Design review of a nanobody against an Aquidulcibacter RelE/ParE family toxin

A lone arginine stands among the acidic and hydrophobic side chains of this largely helical site. The target is a type II toxin-antitoxin system RelE/ParE family toxin from Aquidulcibacter, possibly a single domain of it, and the binder is a nanobody. All structures and binding effects here are computed, and none has been checked by experiment.

Target sequence: MKLSWTHQAFGDREAILDHIARDNAIAAVETDDLIVAAVENLLVFPMMGRLGRVAGTRELVVAKSDYIVAYRLADQHQEVVILCVIHGAQQWPEMME

Starting nanobody: QVQLQESGGGLVQAGGSLRLSCAASGSIAEIYRTGWYRQAPGKQRELVAVITRRLELLADSVKGRFTISRDNAKNTVYLQMDSLRPEDTAVYYCNAQLYLGHLQSYWGQGTQVTVSS

Predicted complex (target, then binder):
């Protein structure tokens, strides 16, 4: 099983780190660790996320946080592609063009 | 694979300075996040600082005294430690996390920092 992150997804991780670190650098790093751990579960259970708001995508809630990982499966389900990381109340951007 | 090698630890008097280095080799282009952690005897390992491509984060306990930086030409991350206190005494570990989302945290062997009063 292969994993890749889009540039948008990495940018989202850095934005989340920056946002939380204004109050608490330790909490920022812990949240980033939770995001990574959730994504790694997709390497074992690639279909565990719910069907996403955009056709062809899935969404995984990051436990103990307010964040959701949006992803898709590619290469005959041999690859998980992380599209973005969003706050649970945010509208999903159109990443699938 | 990433290999990390720390250096720069030692014995220093309170108020002194040390600069720790974490030299990375192997698949270094895949490193997303490099951090410094420390562990004193009988205590849990704690975060000291983290650096990414755009961010430099410091724990509150060292903010204003420590600085994290990198030299991309040397694939090395530095921890500059100024105004050292006896409570900074610990083994300091470098950690790298990769872009690929494998939770393989690559750790250095650790370097001892001892601050005498």
């Amino acid at each position: 099983m292969k994993l890749s992150w889009t540039h948008q997804a990495f940018g989202d991780r850095e934005a989340i780190l920056d946002h939380i670190a204004r109050d608490n650098a330790i909490a920022a790093v812990e949240t980033d660790d939770l995001i990574v751990a959730a994504v790694e579960n997709l390497l074992v259970f690639p279909m565990m996320g719910r069907l996403g708001r955009v056709a062809g995508t899935r969404e995984l809630v990051v436990a103990k946080s307010d964040y959701i990982v949006a992803y898709r499966l590619a290469d005959q389900h041999q690859e998980v592609v992380i599209l973005c990381v969003i706050h649970g109340a945010q509208q999903w951007p159109e990443m699938m063009e | 694979q990433v290999q990390l090698q720390e250096s720069g630890g030692g014995l220093v008097q309170a108020g002194g300075s040390l600069r720790l280095s974490c030299a990375a080799s192997g698949s270094i282009a895949e490193i997303y996040r490099t951090g410094w952690y420390r562990q004193a005897p009988g205590k849990q390992r704690e975060l000291v600082a983290v650096i990414t491509r755009r961010l430099e984060l410091l724990a509150d306990s060292v903010k204003g005294r420590f600085t994290i930086s990198r030299d991309n030409a040397k694939n090395t991350v530095y921890l500059q430690m100024d105004s050292l206190r006896p409570e900074d005494t610990a083994v300091y570990y470098c950690n790298a996390q990769l872009y690929l989302g494998h939770l393989q945290s690559y750790w250095g062997q650790g370097t001892q920092v001892t601050v005498s009063s």

Residues are numbered sequentially along each chain, without an antibody numbering scheme. In the starting model, the binder's CDR1 meets target Phe10, Arg13, Asp32 and Asp33. CDR2 runs along the target helix from Glu14 to Ala21, and CDR3 reaches Phe10, Arg13 and the stretch from Val36 to Glu40. Every swap is in the binder, and each round is compared with the baseline, the best design up to that point.

Round 1. Should the binder carry T52V and L55I, its affinity is predicted to fall. In CDR2, Thr52 hydrogen-bonds to target Glu14, while Leu55 lies across target Glu14, Leu17 and Asp18. Valine has no hydroxyl to offer and rests against Leu17, and Ile55 keeps only Asp18. Binder Arg53 gains a salt bridge to Glu14, apparently too little compensation. Either swap could be responsible, and neither is kept.

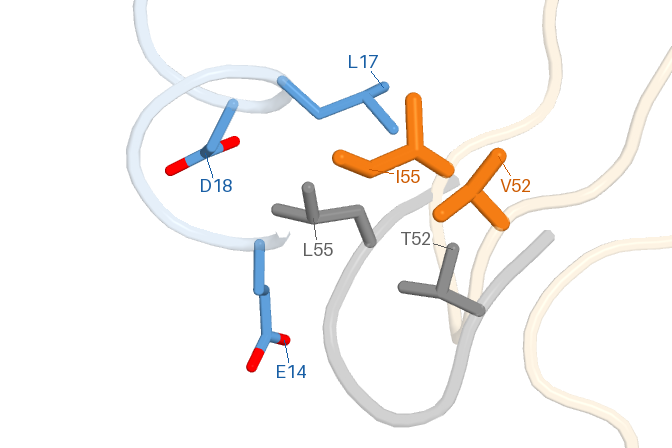
T52V and L55I are shown beside target Glu14, Leu17 and Asp18, with old side chains in gray, new ones in orange and target residues in blue. Each close-up shows one of several predicted models, with close polar atoms joined by dashes; the text counts only contacts that most of the models share.

Round 2. With L55W and Y99F, the modeled interface is likely worse than the baseline's. Phe99 in CDR3 lies against target Phe10 just as the tyrosine does. The bulky Trp55 leaves target Glu14, spreads over Leu17, Ala21 and Val29, and hydrogen-bonds to Asp18. The binder shifts, gaining polar contacts elsewhere but losing Thr52's bond to Glu14 and framework Leu47's contact with target Ile26. The larger ring may fit only by displacing the binder, though it is not tested alone. The baseline stands.

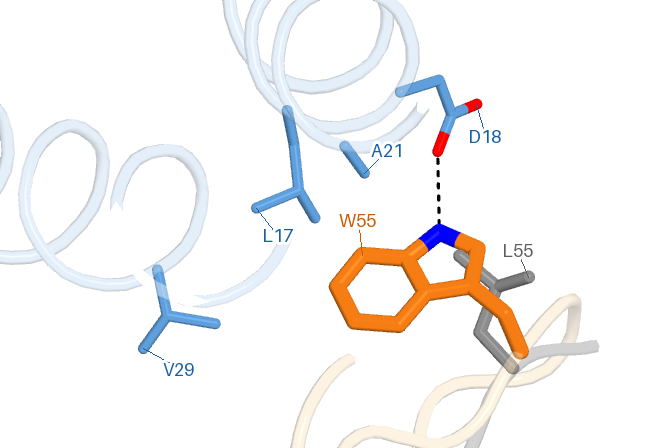
L55W is shown with target Leu17, Asp18, Ala21 and Val29, the old binder laid onto the new pose.

Round 3. The predicted effect of T34V on binding, judged against the baseline, is an improvement. Neither threonine nor valine at this CDR1 position holds a steady contact with the target, so the interface does not explain the gain. Replacing a hydroxyl with a methyl group may suit the nanobody's own packing. Val34 enters the baseline.

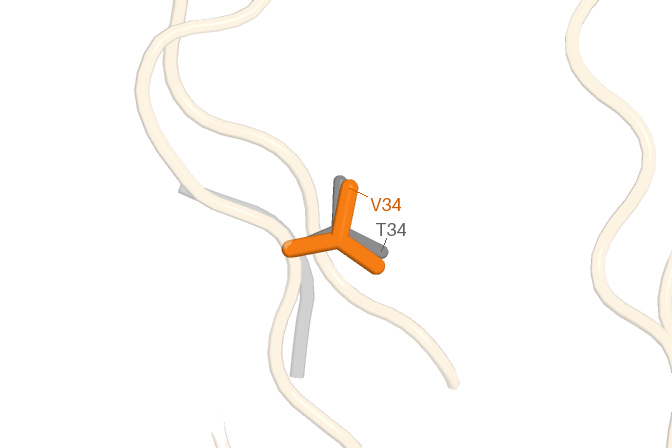
T34V is shown in close-up, with no target residue near enough to draw.

Round 4. What the R33I variant does to predicted binding is reduce it sharply. The binder's Arg33, in CDR1, forms salt bridges with target Asp32 and Asp33, despite sitting near the like charge of target Arg13. With isoleucine, the model cannot place the binder reliably. A short, neutral side chain cannot pair with those carboxylates, which suggests that the salt bridges anchor the complex. Arg33 stays.

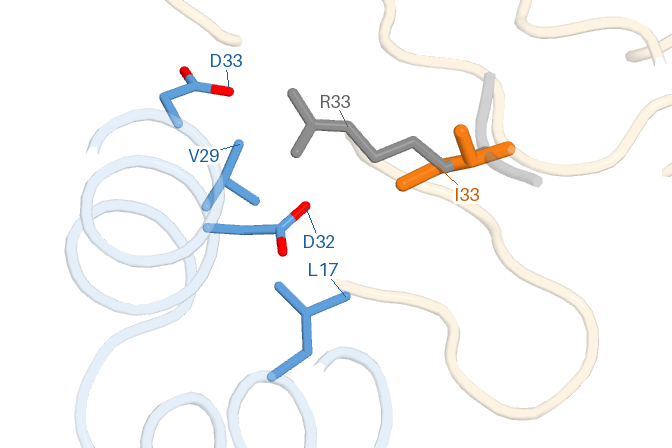
R33I is shown with target Leu17, Val29, Asp32 and Asp33, the variant laid onto the earlier design's pose.

Round 5. Introducing L103I into the binder lowers its predicted affinity. Leu103 in CDR3 leans on target Glu40 in the baseline, whereas isoleucine makes no lasting contact. The two are equal in size, but isoleucine branches closer to the backbone, so shape and reach are the likely issue. Leucine is retained.

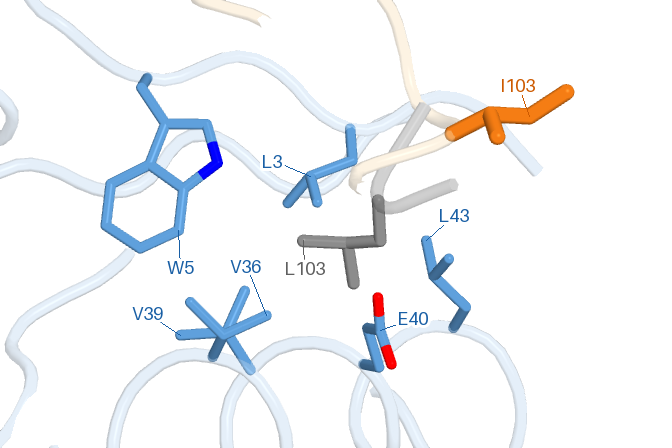
L103I is shown among target Leu3, Trp5, Val36, Val39, Glu40 and Leu43.

Round 6. Should the binder carry L100V and S105G, its affinity is expected to rise. Neither CDR3 position touches the target consistently, before or after, but nearby Gln104 gains a hydrogen bond to target Glu40. A smaller side chain and a flexible glycine may let the loop settle differently, although their contributions cannot be separated. Both are carried forward.

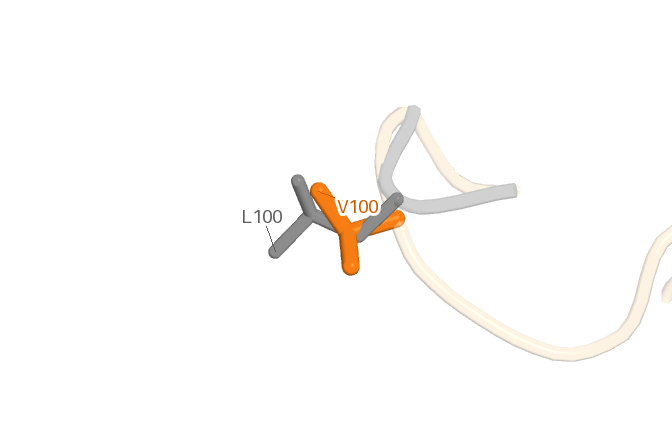
L100V is shown in close-up, with no target residue within drawing range.

Round 7. With Y32P and L55M, the predicted interface is likely far worse than the baseline's. Tyr32 in CDR1 covers target Phe10 and Arg13, while proline reaches only Phe10. Met55 keeps target Leu17 and Asp18 but lets go of Glu14. Hydrogen bonds also disappear from binder Thr52 and Arg54 to Glu14, and from binder Gln97 to Arg13. Proline's short, rigid ring could disturb the neighboring loops, but the methionine may share the blame. Both are discarded.

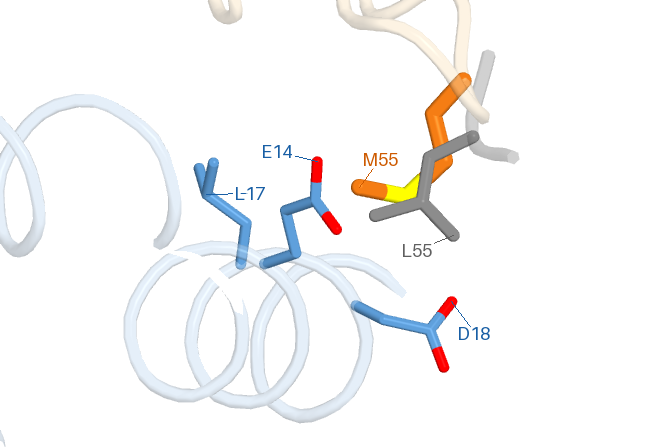
L55M is shown beside target Glu14, Leu17 and Asp18.

Round 8. The computed effect of R33I, judged against the present baseline, is a large reduction in binding. The salt bridges to target Asp32 and Asp33 are again removed, and again no dependable pose emerges. The CDR3 swaps adopted since round 4 evidently cannot make up for the arginine, which remains.

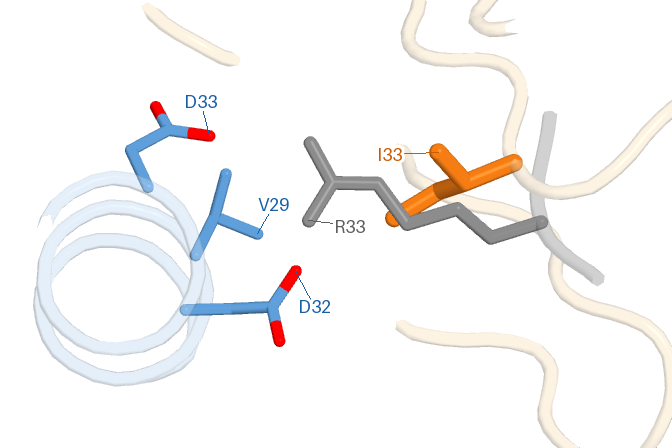
R33I is shown near target Val29, Asp32 and Asp33.

Round 9. What the variant with I31F and L57I does to predicted binding is improve it. In CDR2, Leu57 touches only target Ala21 in the baseline, while Ile57 spans Leu17, Ala21 and Ala25. Alanines leave a shallow, nonpolar surface that a branched aliphatic side chain can cover well. Position 31 in CDR1 has no steady target contact with either residue, but its neighbor Tyr32 gains a hydrogen bond to the backbone of target Glu14. Either swap could contribute, and both join the baseline.

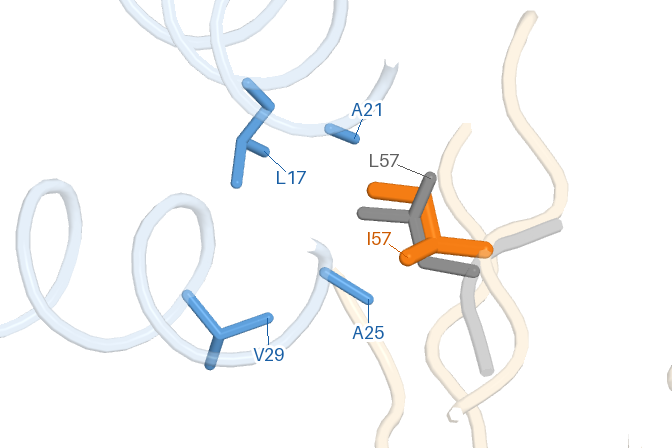
L57I is shown with target Leu17, Ala21, Ala25 and Val29.

Round 10. Introducing L98I and Y99H into CDR3 lowers the predicted affinity. Leu98 only grazes target Phe10, and isoleucine loses even that. His99 still meets Phe10, but with a smaller, more polar ring than tyrosine, which may suit this aromatic surface less well. Binder Leu103 also comes away from target Trp5, hinting at a wider change in the loop. Neither swap is adopted.

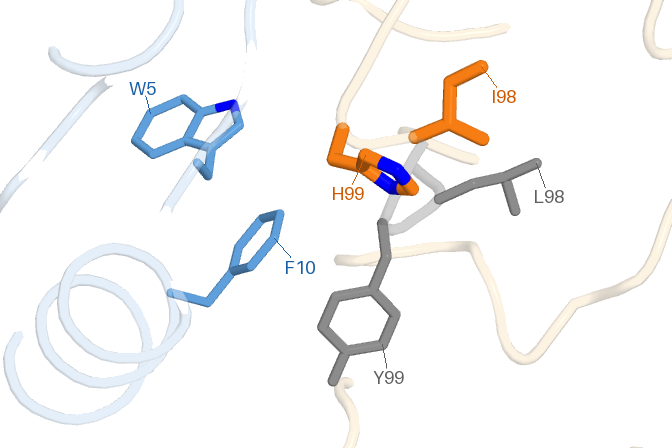
L98I and Y99H are shown near target Trp5 and Phe10.

Round 11. Should the binder carry T52N and A59F, its affinity is predicted to fall steeply. Asn52 gives up threonine's hydrogen bond to target Glu14 and only brushes Glu14 and Leu17. At the end of CDR2, Ala59 scarcely reaches target Ala25, whereas Phe59 presses on Ala25 and Ile26. Binder Leu47 loses Ile26, and Tyr32 trades its bond to the Glu14 backbone for one to target Asp32. The added ring may crowd this edge of the interface, though the pairing leaves the cause open. The baseline is unchanged.

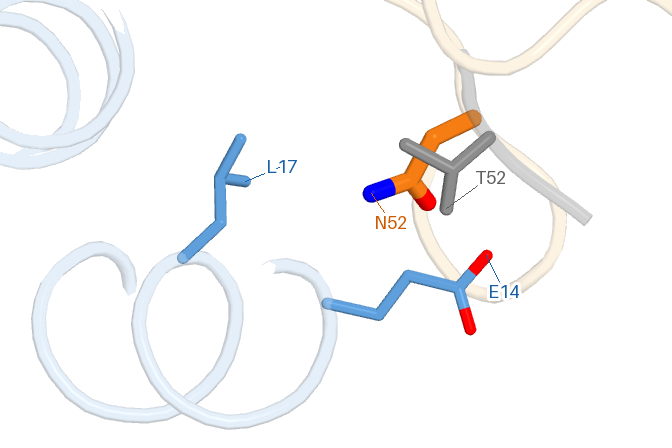
T52N is shown beside target Glu14 and Leu17.

Round 12. With Q97D, the modeled interface is likely worse than the baseline's. Gln97 in CDR3 hydrogen-bonds to target Arg13. Aspartate might seem a natural partner for arginine, yet it makes no stable contact, and binder Leu103 loses target Leu3, Trp5 and Val39. The shorter side chain probably falls short of Arg13, and its charge may be unwelcome near target Asp32 and Asp33. Gln97 stays.

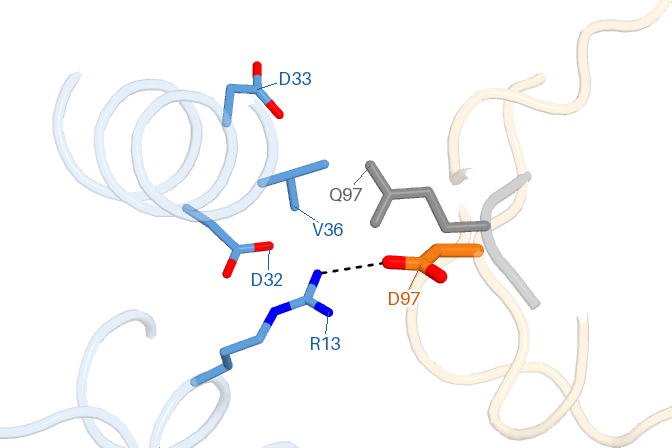
Q97D is shown with target Arg13, Asp32, Asp33 and Val36.

Round 13. The predicted effect of Y32D and T52P on binding is a large reduction. The binder's new Asp32 forms a salt bridge with target Arg13, but gives up tyrosine's cover of Phe10 and its bond to the Glu14 backbone. Pro52 touches target Glu14 and Leu17 without a hydrogen bond. Binder Gln97 loses Arg13, Tyr99 loses Phe10 and Leu55 loses Leu17. Whichever swap drives this, the new charge pair does not appear to offset the lost packing, and both are dropped.

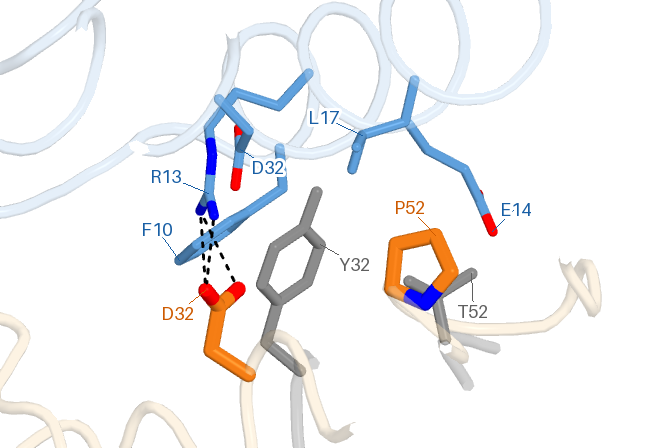
Y32D and T52P are shown with target Phe10, Arg13, Glu14, Leu17 and Asp32.

Round 14. What the Q104Y variant does to predicted binding is essentially nothing. Gln104 in CDR3 rests on target Glu40 and hydrogen-bonds to it. Tyrosine does both and also reaches target Val36, while binder Tyr32 loses its bond to the Glu14 backbone. The gain and loss may cancel, and either hydrogen-bond donor seems acceptable here. The baseline keeps glutamine.

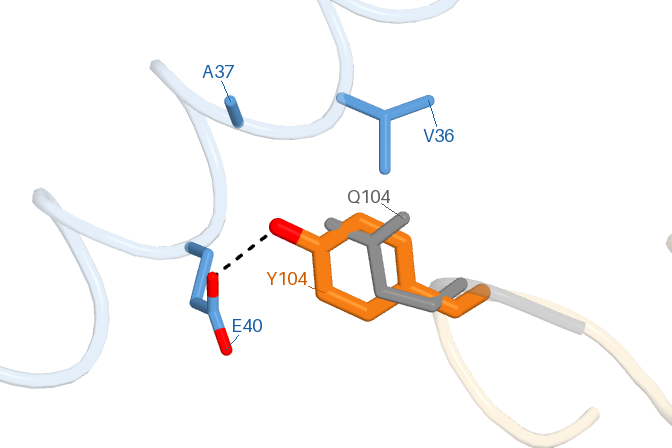
Q104Y is shown beside target Val36, Ala37 and Glu40.

Round 15. Introducing R33H into the binder greatly lowers its predicted affinity. Histidine makes only glancing contact with target Arg13 and Asp32, and arginine's salt bridges are gone. Contacts fail across the interface, including binder Leu47 with target Ile26 and Gln104's bond to target Glu40. Histidine is shorter and mostly uncharged at neutral pH, so together with the isoleucine results this points to a need for both reach and positive charge. Arg33 is kept.

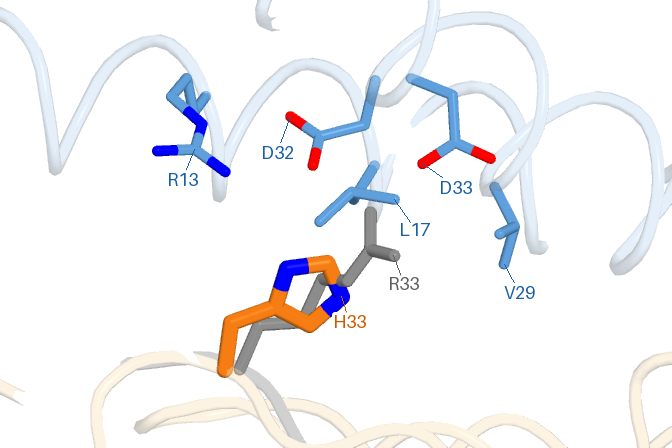
R33H is shown with target Arg13, Leu17, Val29, Asp32 and Asp33.

Round 16. Should the binder carry T52A, its affinity is expected to hold about steady. Alanine loses the hydrogen bond to target Glu14 and hardly touches Glu14 or Leu17. Binder Arg53 takes over the Glu14 salt bridge from Arg54, and Tyr32 gains a bond to the backbone of target Phe10. The threonine hydroxyl therefore looks dispensable. The losses in rounds 1, 11 and 13 may instead reflect the shapes introduced at position 52 or the accompanying swaps. With no clear gain, Thr52 remains.

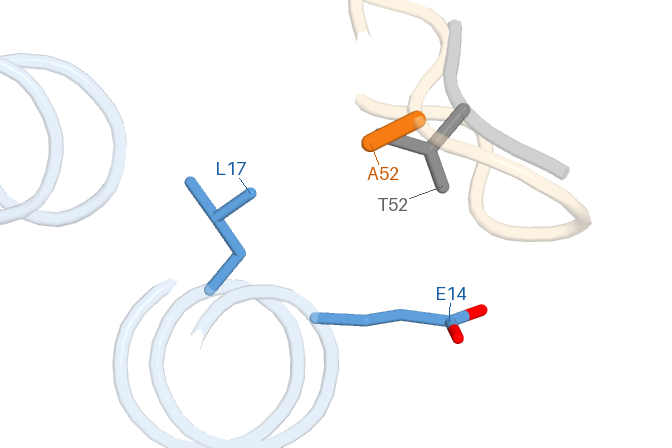
T52A is shown beside target Glu14 and Leu17.

Round 17. With L55F and L103V, the predicted interface is likely far worse than the baseline's. Phe55 preserves leucine's contacts with target Glu14, Leu17 and Asp18, although binder Ile57 loses Leu17. The baseline's Leu103 sits among target Leu3, Trp5, Val39, Glu40 and Leu43, and the shorter valine misses Val39 and Leu43. An underfilled hydrophobic patch would agree with round 5, but the phenylalanine may also cost something. Neither is carried forward.

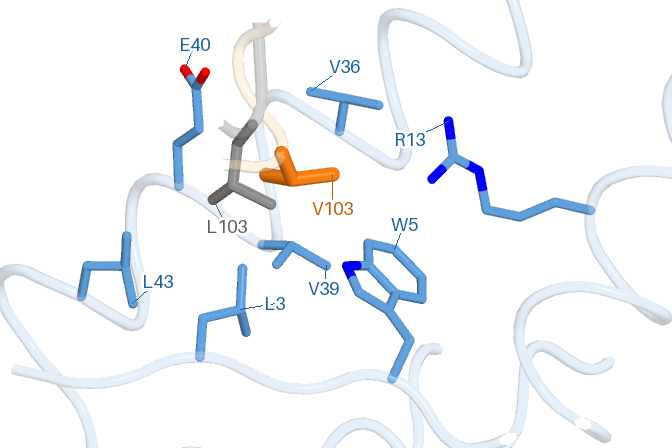
L103V is shown among target Leu3, Trp5, Val39, Glu40 and Leu43.

Round 18. The computed effect of L55F and L103Y on binding is a large reduction. Tyr103 keeps target Trp5 but leaves the rest of leucine's patch, turning toward Phe10 and hydrogen-bonding to Arg13. Phe55 moves off target Glu14 and Asp18 to lie on Leu17, Ala21, Ala25 and Val29. Binder Tyr32 and Thr52 lose their hydrogen bonds to Glu14. The rings seem to find other surfaces at the expense of the original fit, though neither is isolated. The baseline stands.

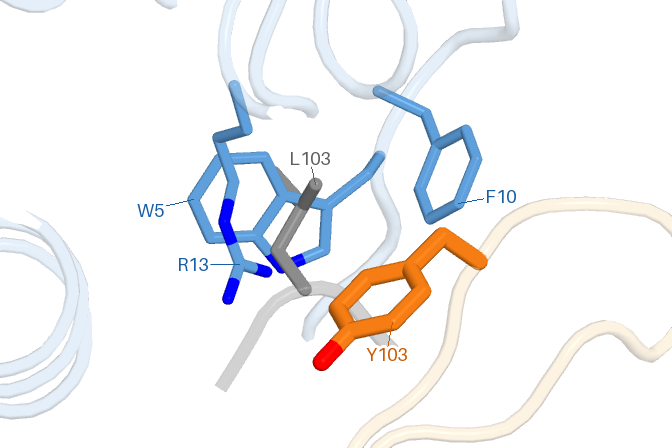
L103Y is shown with target Trp5, Phe10 and Arg13, the old binder laid onto the new pose.

The best design overall comes from round 9 and carries I31F, T34V, L57I, L100V and S105G. It is predicted to bind far better than the starting nanobody, with a confidently modeled interface. Of its altered residues, only Ile57 holds steady contact with the target.

Final nanobody: QVQLQESGGGLVQAGGSLRLSCAASGSIAEFYRVGWYRQAPGKQRELVAVITRRLEILADSVKGRFTISRDNAKNTVYLQMDSLRPEDTAVYYCNAQLYVGHLQGYWGQGTQVTVSS

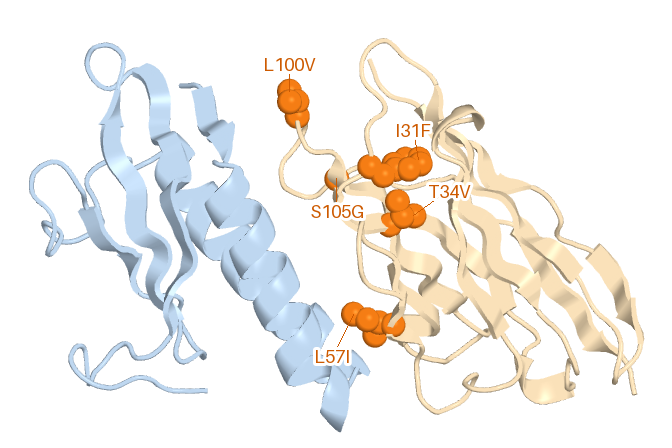
The final complex is shown with the target in pale blue, the binder in pale orange and the side chains that differ from the start as orange spheres.

The predictions favor, above all, an arginine at binder position 33 to pair with target Asp32 and Asp33. Beside it, they favor Tyr32 over target Phe10 and Arg13, Tyr99 against Phe10, and the long, neutral Gln97 bonded to Arg13. Target Glu14 is held by the backbone and arginines at binder positions 53 and 54, with either threonine or alanine tolerated at 52. Glutamine or tyrosine at 104 serves target Glu40.

On the nonpolar surfaces, the models prefer aliphatic side chains: Leu103 in the patch formed by target Leu3, Trp5, Val39 and Leu43, Leu55 and Ile57 along target Leu17, and Leu47 and Val50 at target Val29. Every variant replacing Tyr32 or Leu55 is predicted to bind less well, although always with a second swap present. The predictions argue against removing the charge at 33, placing aspartate near target Arg13, or changing leucine's shape at 103. They leave more room for improvement at loop positions just outside the contact surface.